The target was a peptidase inhibitor family I36 protein from Kribbella.

Target sequence: MQLIRTLAVTAAVGSVVAGLGTIPAQAATGYARCPANRFCVFTGTNGSGVMAYFNDANDPNLGDTSGPRGMNNNIESIWNRRGDEWGLYNDANYKGGLTLILAGAKGNIEARYRNLATSVQDLRA

Starting antibody Fv, numbered sequentially along each chain: VH: QVQLVQSGAEVKKPGASVKVSCKVSGYDFRYLLIHWVRQAPGKGLEWMGGFHPRFRRTIYAQKFQGRVTMTEDTSTDTAYMELSSLRSEDTAVYYCATESIIHFARPEDGPWGRGTLVTVSS VL: QSALTQPPSASGSPGQSVTISCTGTSSDNIRGYFVSWYQQHPGKAPKLMIYEDDKRSSGVPDRFSGSKSGNTASLTVSGLQAEDEADYYCSSLDFRTDKLVFGTGTKVTVL

Folding the sequences together gives this model.
């Protein structure tokens, strides 16, 4: 975590990477991986671990082959860069509501509710 | 700060029903889990059930299944608990209590209402 | 109906410490769930003191502390004061079923 940010600062020292022209910027780490206008979920705290994101497509079962791999029962932090609320649910098919993620919200899910979500839903306000 | 205002005390006869209200202010009613808990005189706390307004989900304690109904009126931010087929052992103080369903930022506390005394006597 | 087990009473002199236990059953165990503790003075609604096993609610003095080991949670009140005389209840919430379970309650007397 600190090493990745340090590497981005040191190795990618923004000016050095930018001064190399066509070399792509170092991959973002942590929350910075979350694209604009997406609802992002992370398997670690503080935007760490594996990231998945959603635009307006719900996932009725994070554990099936159509969903993001490794996300089922593993969500620990979020960044909702969309303008609508998202629901996290303990069970498939949007059952067993765990928490709401307000538009713009960013941070760690309370420890009690981490690693439980099996489905996610755009609750379009 | 969240405030819960409950309806006033009631006296009922066996076999009747009672409907207790709990008006919420100071927080978005949609984002609260509403618990109903009762306490008979000299006894402990007994959970009756809970209601998620935003998720539109109700869970009743098994003991009260079939006798309790929990509803809401979102135009007035008021939760209701109705208990039917009243018996003398239903004499208790009935509390509403809240918990935020937003679990990545506070608040961690849910205030309780002051309670509604329901007395069931023949 | 299931309840978490607490001793019915506990007592101590001013300045002493009291520890209250809260034990789950095999069917309503607390090992995987966070425990809360409530203080209730006569005629008043319960007040949250401890949440998430060991975190103090806002405004609660640090002489109140919580812990959990296995299927047993504990509330310790150190430096007892007269106003600590009250009933104390533990609770746990099963997130998957939304069932809330209270402890049987402990009356604390300050001698």
């Amino acid at each position: 975590m600190q090493l990745i940010r340090t590497l981005a600062v040191t190795a990618a020292v923004g000016s050095v990477v930018a001064g190399l022209g066509t070399i792509p910027a170092q991959a973002a780490t942590g929350y910075a991986r979350c694209p604009a206008n997406r609802f992002c979920v992370f398997t670690g705290t503080n935007g760490s671990g594996v990231m998945a994101y959603f635009n307006d497509a719900n996932d009725p079962n994070l554990g099936d082959t159509s969903g993001p791999r490794g996300m089922n029962n593993n969500i620990e932090s979020i960044w909702n860069r969309r303008g609508d609320e998202w629901g996290l649910y303990n069970d498939a098919n949007y059952k067993g509501g765990l928490t709401l993620i307000l538009a713009g919200a960013k941070g760690n899910i309370e420890a009690r509710y981490r690693n439980l979500a099996t489905s996610v839903q755009d609750l379009r306000a | 700060q969240v405030q819960l205002v409950q309806s006033g005390a009631e006296v009922k006869k066996p076999g009747a029903s009672v409907k207790v209200s709990c008006k919420v202010s100071g927080y978005d009613f949609r984002y609260l889990l509403i618990h109903w808990v009762r306490q008979a005189p000299g006894k402990g706390l007994e959970w009756m059930g809970g209601f998620h307004p935003r998720f539109r989900r109700t869970i009743y304690a098994q003991k009260f299944q079939g006798r309790v109904t929990m509803t809401e009126d979102t135009s007035t931010d008021t939760a209701y608990m109705e208990l039917s087929s009243l018996r003398s052992e239903d004499t208790a103080v009935y509390y509403c209590a809240t918990e935020s369903i937003i679990h990545f930022a506070r608040p961690e506390d849910g205030p309780w209402g002051r309670g509604t005394l329901v007395t069931v006597s023949s | 109906q299931s309840a978490l087990t607490q001793p019915p009473s506990a007592s101590g002199s001013p300045g002493q410490s009291v520890t209250i236990s809260c034990t789950g059953t095999s069917s309503d165990n607390i090992r995987g769930y966070f425990v809360s503790w409530y203080q209730q003075h006569p005629g008043k609604a319960p007040k949250l003191m401890i949440y998430e096993d060991d975190k103090r609610s806002s405004g609660v003095p640090d002489r109140f502390s919580g812990s959990k080991s296995g299927n047993t949670a504990s509330l310790t009140v150190s430096g007892l004061q007269a106003e600590d005389e009250a009933d104390y209840y533990c609770s746990s919430l099963d997130f998957r079923t939304d069932k809330l379970v209270f402890g049987t309650g402990t009356k604390v007397t300050v001698l």

Every structure and effect reported here was predicted by computer rather than measured.

Trial 1 made heavy H103R + light D98Q in the starting design, the first template. The histidine, in CDR-H3, hydrogen-bonded to target T99, E110 and Y113, while the aspartate had no steady contact. The binder bearing both was predicted to stick less well than the template. No reliable pose emerged, but a long, charged arginine may have fitted the histidine's site poorly.

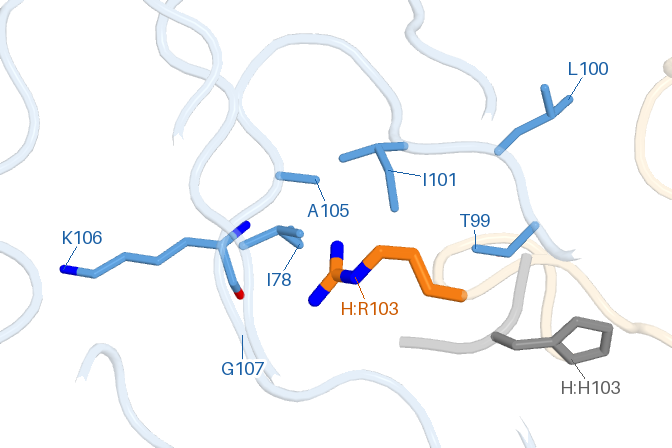
Heavy H103R laid onto the template's pose near target T99, L100 and I101, with the old side chain gray, the new one orange and the target blue. Each close-up shows one of several predicted models, with close polar atoms joined by dashes; the text goes by what most predictions agree on, which may be fewer bonds.

Trial 2 tested heavy Y31W+F55L+F104Y. Y31 hydrogen-bonded to target E85, F55 lay against target Y89, G97, T99 and L100, and F104 nestled among target I78, I101, A105 and I109. With these mutations made, recognition was expected to continue about unaltered, and the template stayed. Heavy W31 lost target E85 and heavy L55 lost target L100, while heavy Y104 gave up target I78 and bonded to the backbone of target L102. Most nonpolar packing survived, which may explain the tolerance.

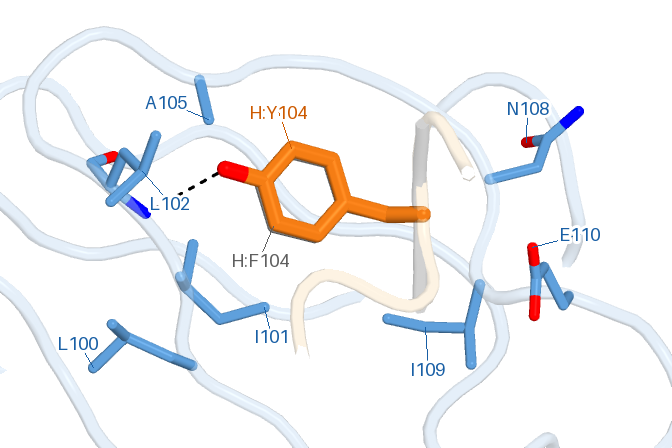
Heavy F104Y beside target I101, L102, A105 and I109.

Trial 3 combined heavy H103S+F104S + light S92E. It replaced the histidine bonded to target T99, E110 and Y113, the phenylalanine on the nonpolar patch, and a serine with no steady contact. Placed in the template, the set shifted predicted binding favorably and was carried forward. Heavy S103 kept the backbone bonds to target T99 and E110 and added bonds to the backbone of target L100. Heavy S104 only grazed the target, and light E92 made no lasting contact. A small residue at heavy 103 may have let the loop pair more closely with the target's strand, offsetting the lost packing.

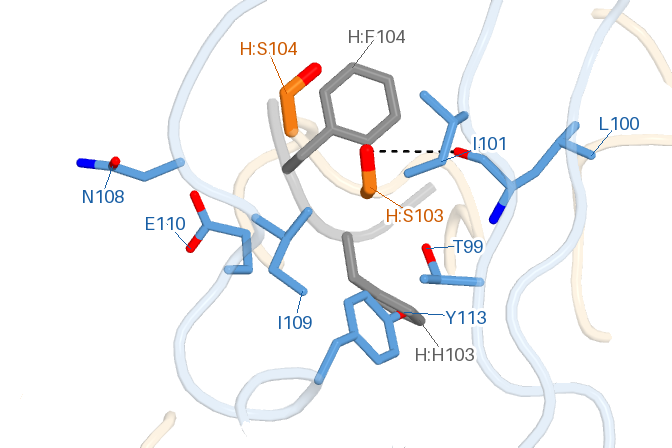
Heavy H103S+F104S with target T99, L100, I109 and E110.

Trial 4 introduced heavy S100G+S104Y. The first serine brushed target R112 and Y113, the second target E110. In this variant, the modelled interaction was greatly weakened, with no dependable pose. Tyrosine at heavy 104 had been tolerated in trial 2, so perhaps glycine loosened the loop, or the ring no longer suited its new neighbors.

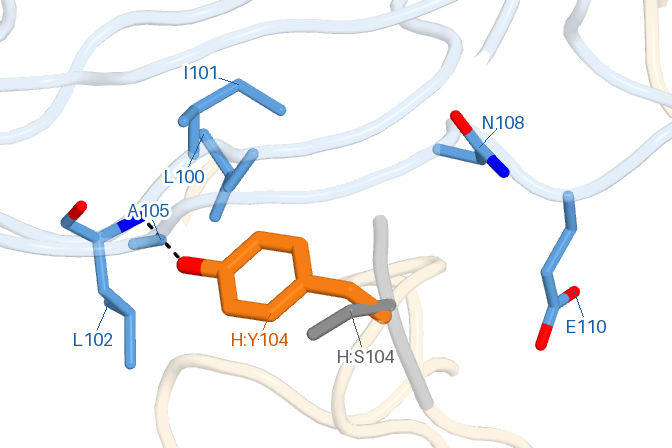
Heavy S104Y near target I101, A105 and N108.

Trial 5 tried heavy R54Q+I102Y. The arginine formed a salt bridge with target E85 and contacted target L100 and L123, and the isoleucine rested on target L102. The resulting binder was predicted to stick far less well than the template and could not be placed with confidence. Glutamine cannot form a salt bridge, and tyrosine may have been too bulky beside the target's strand.

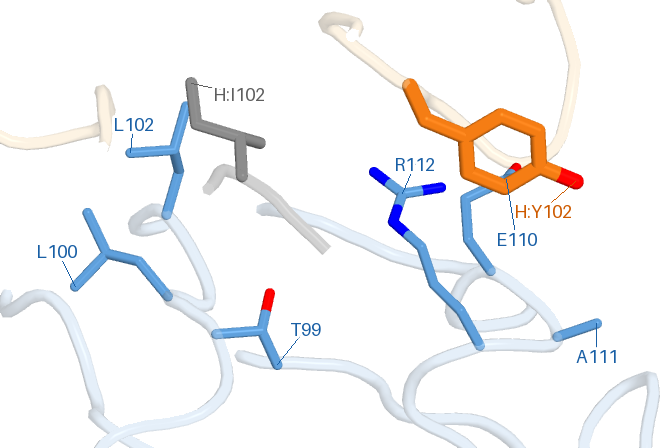
Heavy I102Y laid onto the template's pose near target T99, L100 and L102.

Trial 6 made heavy R54G+S100H+R106K, changing the partner of target E85 and two residues that skimmed the area around target R112. With these in place, recognition was expected to deteriorate sharply. The new contacts were uncertain. As in trial 5, removing the salt bridge was a plausible cause, though the other mutations could have contributed.

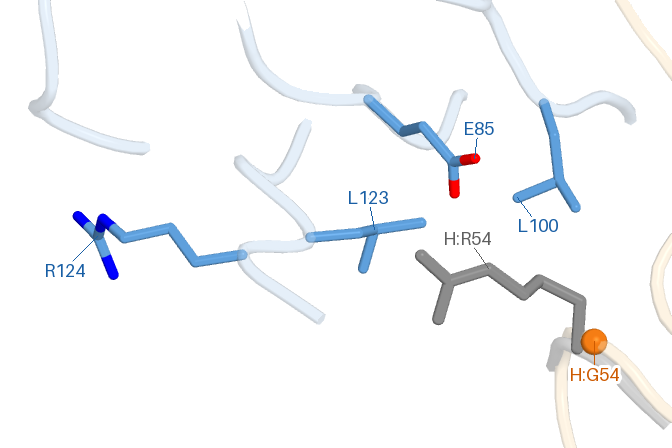
Heavy R54G with target E85, L100 and L123.

Trial 7 paired heavy P107N + light R96D. The proline leaned on target R112 and the arginine on target N90. Added to the template, the pair shifted computed binding very unfavorably and left no trustworthy pose. Losing proline's rigidity may have unsettled CDR-H3, or the charge reversal may have disturbed CDR-L3.

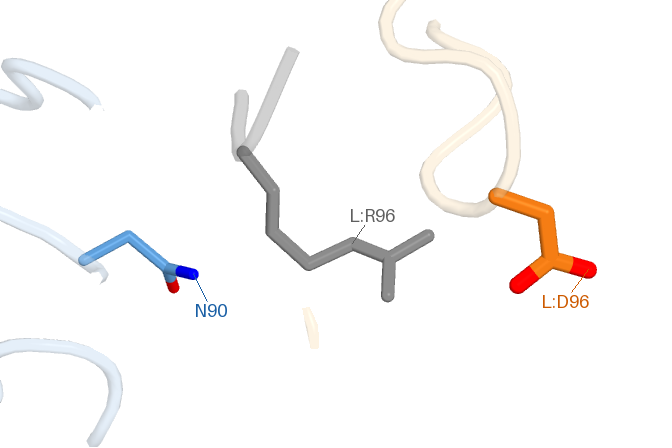
Light R96D laid onto the template's pose beside target N90.

Trial 8 tested heavy S103V + light E52D. The serine bonded to target T99, L100 and E110, while the glutamate formed a salt bridge with target R112, close to the like charge of target E110. The variant's predicted interaction was much weaker, and its pose was unresolved. Valine lacks the hydroxyl that reached the target's backbone, and the shorter aspartate might have fallen short of target R112.

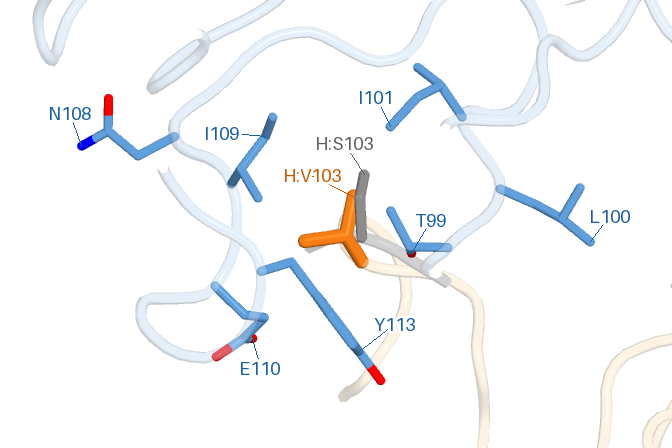
Heavy S103V among target T99, L100, I109 and E110.

Trial 9 introduced heavy S103K + light R96N, replacing the same serine along the target's strand and the arginine against target N90. This binder was predicted to hold on far more weakly than the template. No convincing pose was found, but lysine may have been too long for a close approach to the strand.

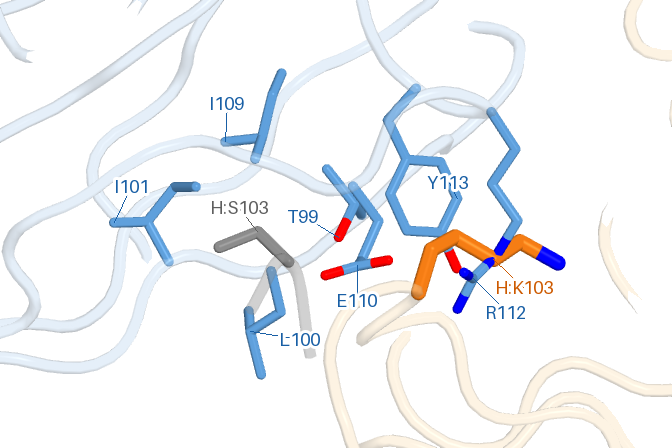
Heavy S103K laid onto the template's pose near target T99, E110 and Y113.

Trial 10 made heavy S103R+S104E, changing the serine bonded to target L100 and its neighbor at the edge of target E110. With both changed, recognition was expected to fall steeply. The contacts could not be assigned, although two large, charged side chains would plausibly be costly to bury against this partly nonpolar surface.

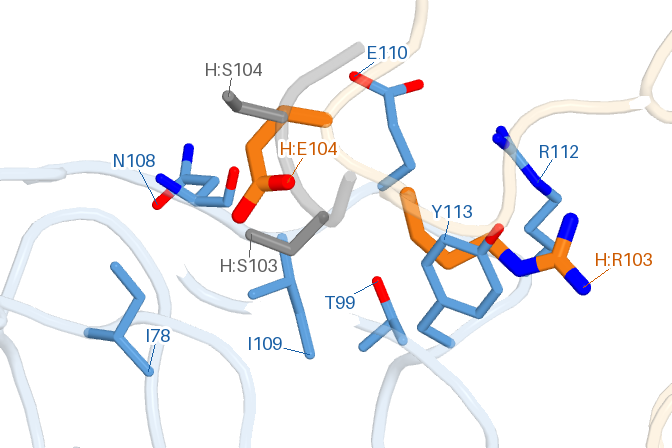
Heavy S103R+S104E laid onto the template's pose near target I78, T99 and E110.

Trial 11 combined heavy R30N+I101L + light F95D. The arginine only brushed target E85, the isoleucine made backbone bonds to target T99 and L100, and the phenylalanine lay against target R112 and Y113. Placed in the template, these mutations moved predicted binding far in the unfavorable direction, with no reliable pose. Aspartate probably could not replace the ring's broad packing, and leucine may have supported an extended backbone less well than the beta-branched isoleucine.

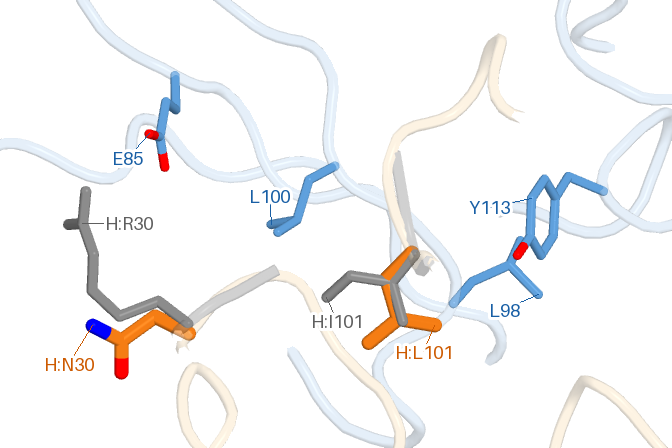
Heavy R30N+I101L with target E85, L98 and L100.

Trial 12 tried heavy I101L+S103T + light R96K, conservative swaps of two residues bonded to target T99 and L100 and one touching target N90. In this variant, the computed interaction was severely weakened, and the pose was uncertain. The strand pairing may be sensitive even to a moved branch or an added methyl, although no mutation was tested alone.

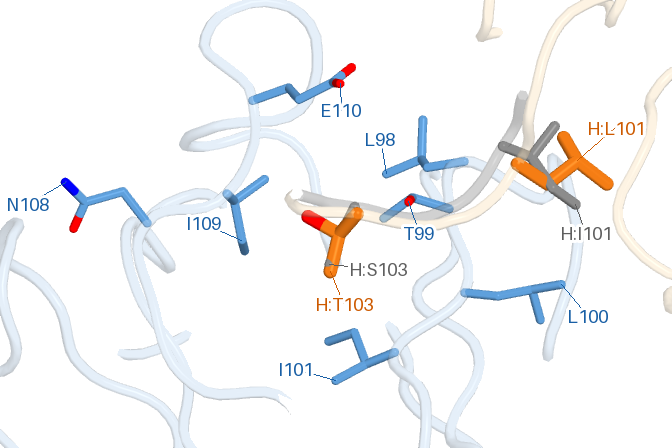
Heavy I101L+S103T alongside target T99, L100 and I109.

Trial 13 tested heavy S104L+A105E + light D98Q. All three old residues made only glancing contact: the serine with target E110, the alanine with target E110 and R112, and the aspartate with target G97. The binder bearing them was predicted to stick better and became the template.

Heavy L104 settled against target I78 and the target stretch from A105 to N108, and its backbone bonded to target E110. Heavy S103 lost its own backbone bond there and some packing, but gained a side-chain bond to target T99. Heavy E105 and light Q98 stayed peripheral. Refilling the patch vacated in trial 3 was a plausible reason, though the gain belonged to the whole set.

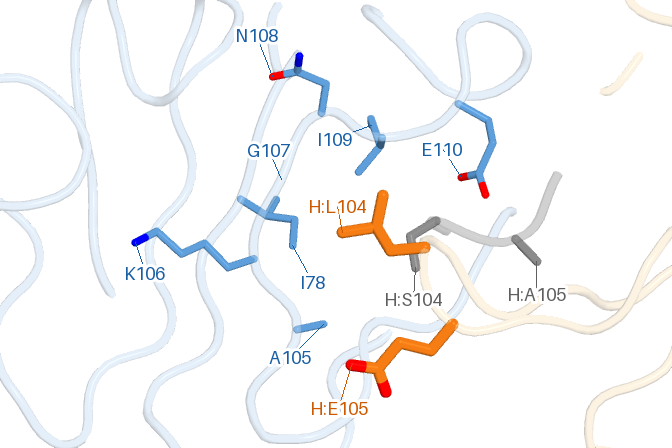
Heavy S104L+A105E with target I78, A105, K106 and G107.

Trial 14 made heavy H52T+I102V. The histidine skimmed target G97 and L98, and the isoleucine sat on target L100 and L102. With this pair made, recognition was expected to improve, and both mutations were kept. Heavy V102 still touched both leucines, heavy T52 had no steady contact, and heavy R57 gained a bond to the backbone of target G97. The smaller side chains may have let the loops seat more comfortably.

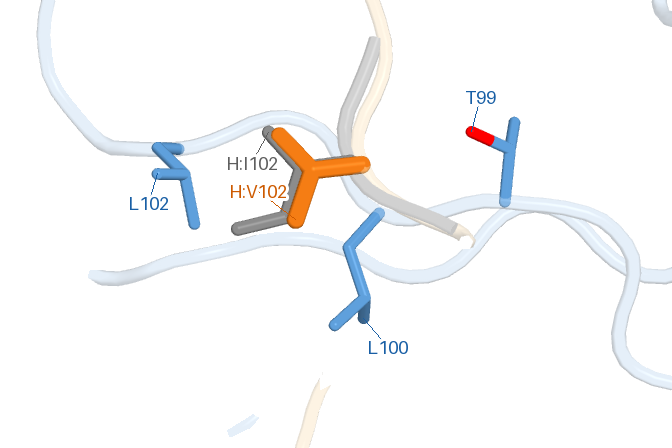
Heavy I102V beside target T99, L100 and L102.

Trial 15 introduced heavy R54Y+S103R+R106G. R54 paired with target E85, S103 bonded to target T99 and L100, and R106 bonded to target Y113 near the like charge of target R112. In the template, these mutations shifted modelled binding very unfavorably. Heavy Y54 reduced the salt bridge to a hydrogen bond, and heavy G106 lost contact. Heavy R103 reached target L98, E110 and Y113 but no longer paired with target L100, and heavy I101 lost its bond to target T99. The new bonds apparently could not make up for the disrupted strand pairing and missing salt bridge.

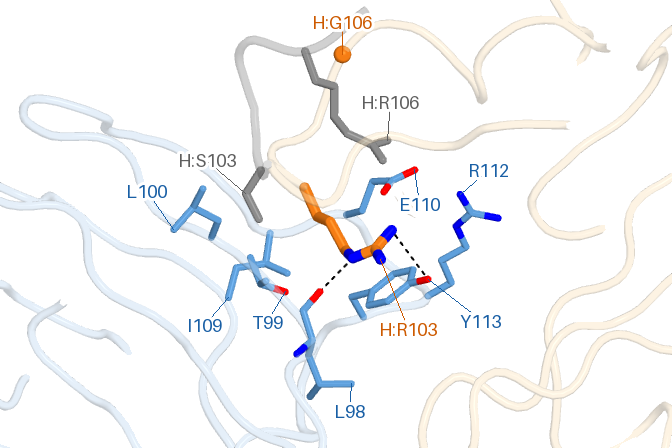
Heavy S103R+R106G with target T99, L100, R112 and Y113.

Trial 16 combined heavy F55D+S103E + light F95I. Heavy F55 covered target Y89 and G97 through L100, the serine bonded to the same strand, and light F95 rested on target R112 and Y113. The predicted interaction was greatly weakened in this variant. Heavy D55 touched only target L98, heavy E103 and I101 lacked the bonds to target T99, and light I95 lost target R112 while gaining a backbone bond to target N90. Putting a charge in place of a broadly packed ring was probably costly, as was loosening the strand pairing.

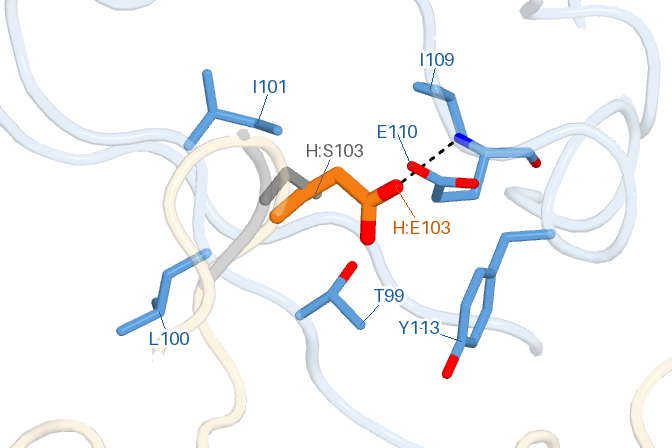
Heavy S103E among target T99, L100, I101 and E110.

Trial 17 paired heavy R106Q + light Y51M. The arginine bonded to target Y113 close to target R112, which the framework tyrosine just brushed. The binder bearing both was predicted to stick about as well as the template, which was retained. Heavy Q106 bonded to both target residues, and light M51 had no steady contact. Relief from charge repulsion may have been cancelled out as heavy E99 and D109 lost their salt bridges to target R112.

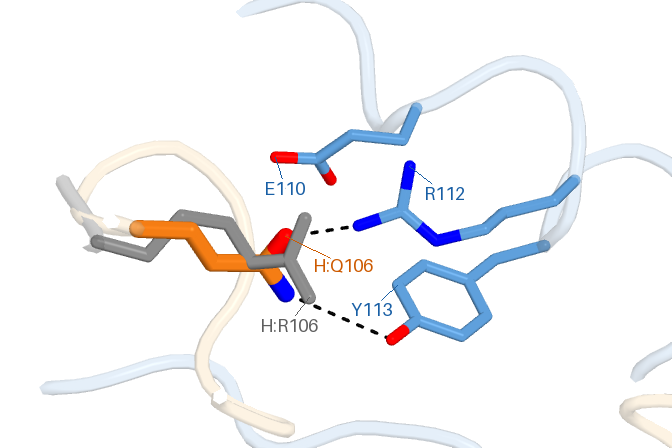
Heavy R106Q with target E110, R112 and Y113.

The best design overall came from trial 14 and carried heavy H52T+I102V+H103S+F104L+A105E + light S92E+D98Q. Its predicted binding was far better than the starting design's, and its interface was modelled with confidence.

Final sequence: VH: QVQLVQSGAEVKKPGASVKVSCKVSGYDFRYLLIHWVRQAPGKGLEWMGGFTPRFRRTIYAQKFQGRVTMTEDTSTDTAYMELSSLRSEDTAVYYCATESIVSLERPEDGPWGRGTLVTVSS VL: QSALTQPPSASGSPGQSVTISCTGTSSDNIRGYFVSWYQQHPGKAPKLMIYEDDKRSSGVPDRFSGSKSGNTASLTVSGLQAEDEADYYCSELDFRTQKLVFGTGTKVTVL

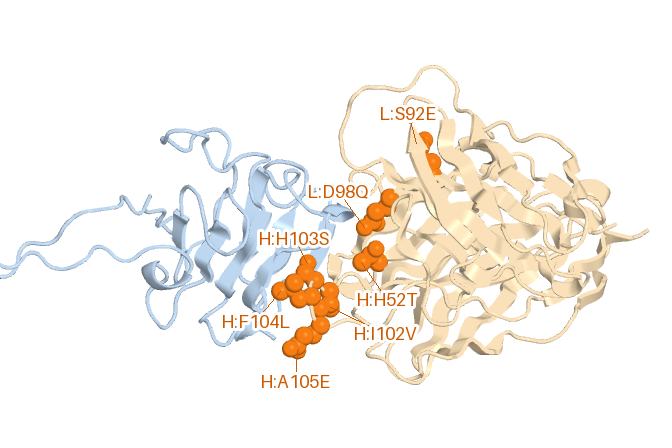
The whole final complex, with the target pale blue, the binder pale orange and the side chains that differ from the start as orange spheres.

The predictions favored a binder that laid CDR-H3 along target T99 and L100, using beta-branched nonpolar residues at heavy 101 and 102 and a small, hydrogen-bonding serine at heavy 103. Leucine at heavy 104 suited the patch around target I78 and A105. Aromatic rings at heavy 31 and 55 covered the target's leucine-rich strand, and those at light 34 and 95 lay against the target helix from A111 to Y113. Charges were matched, with heavy R54 facing target E85, and heavy E99, heavy D109 and light E52 surrounding target R112.

The predictions disfavored variants that replaced heavy S103 with a branched or charged residue, removed heavy R54, put aspartate at heavy 55 or light 95, or made CDR-H3 more flexible by adding glycine or removing proline. Because mutations always came in groups, each is a change to be wary of rather than a proven cause.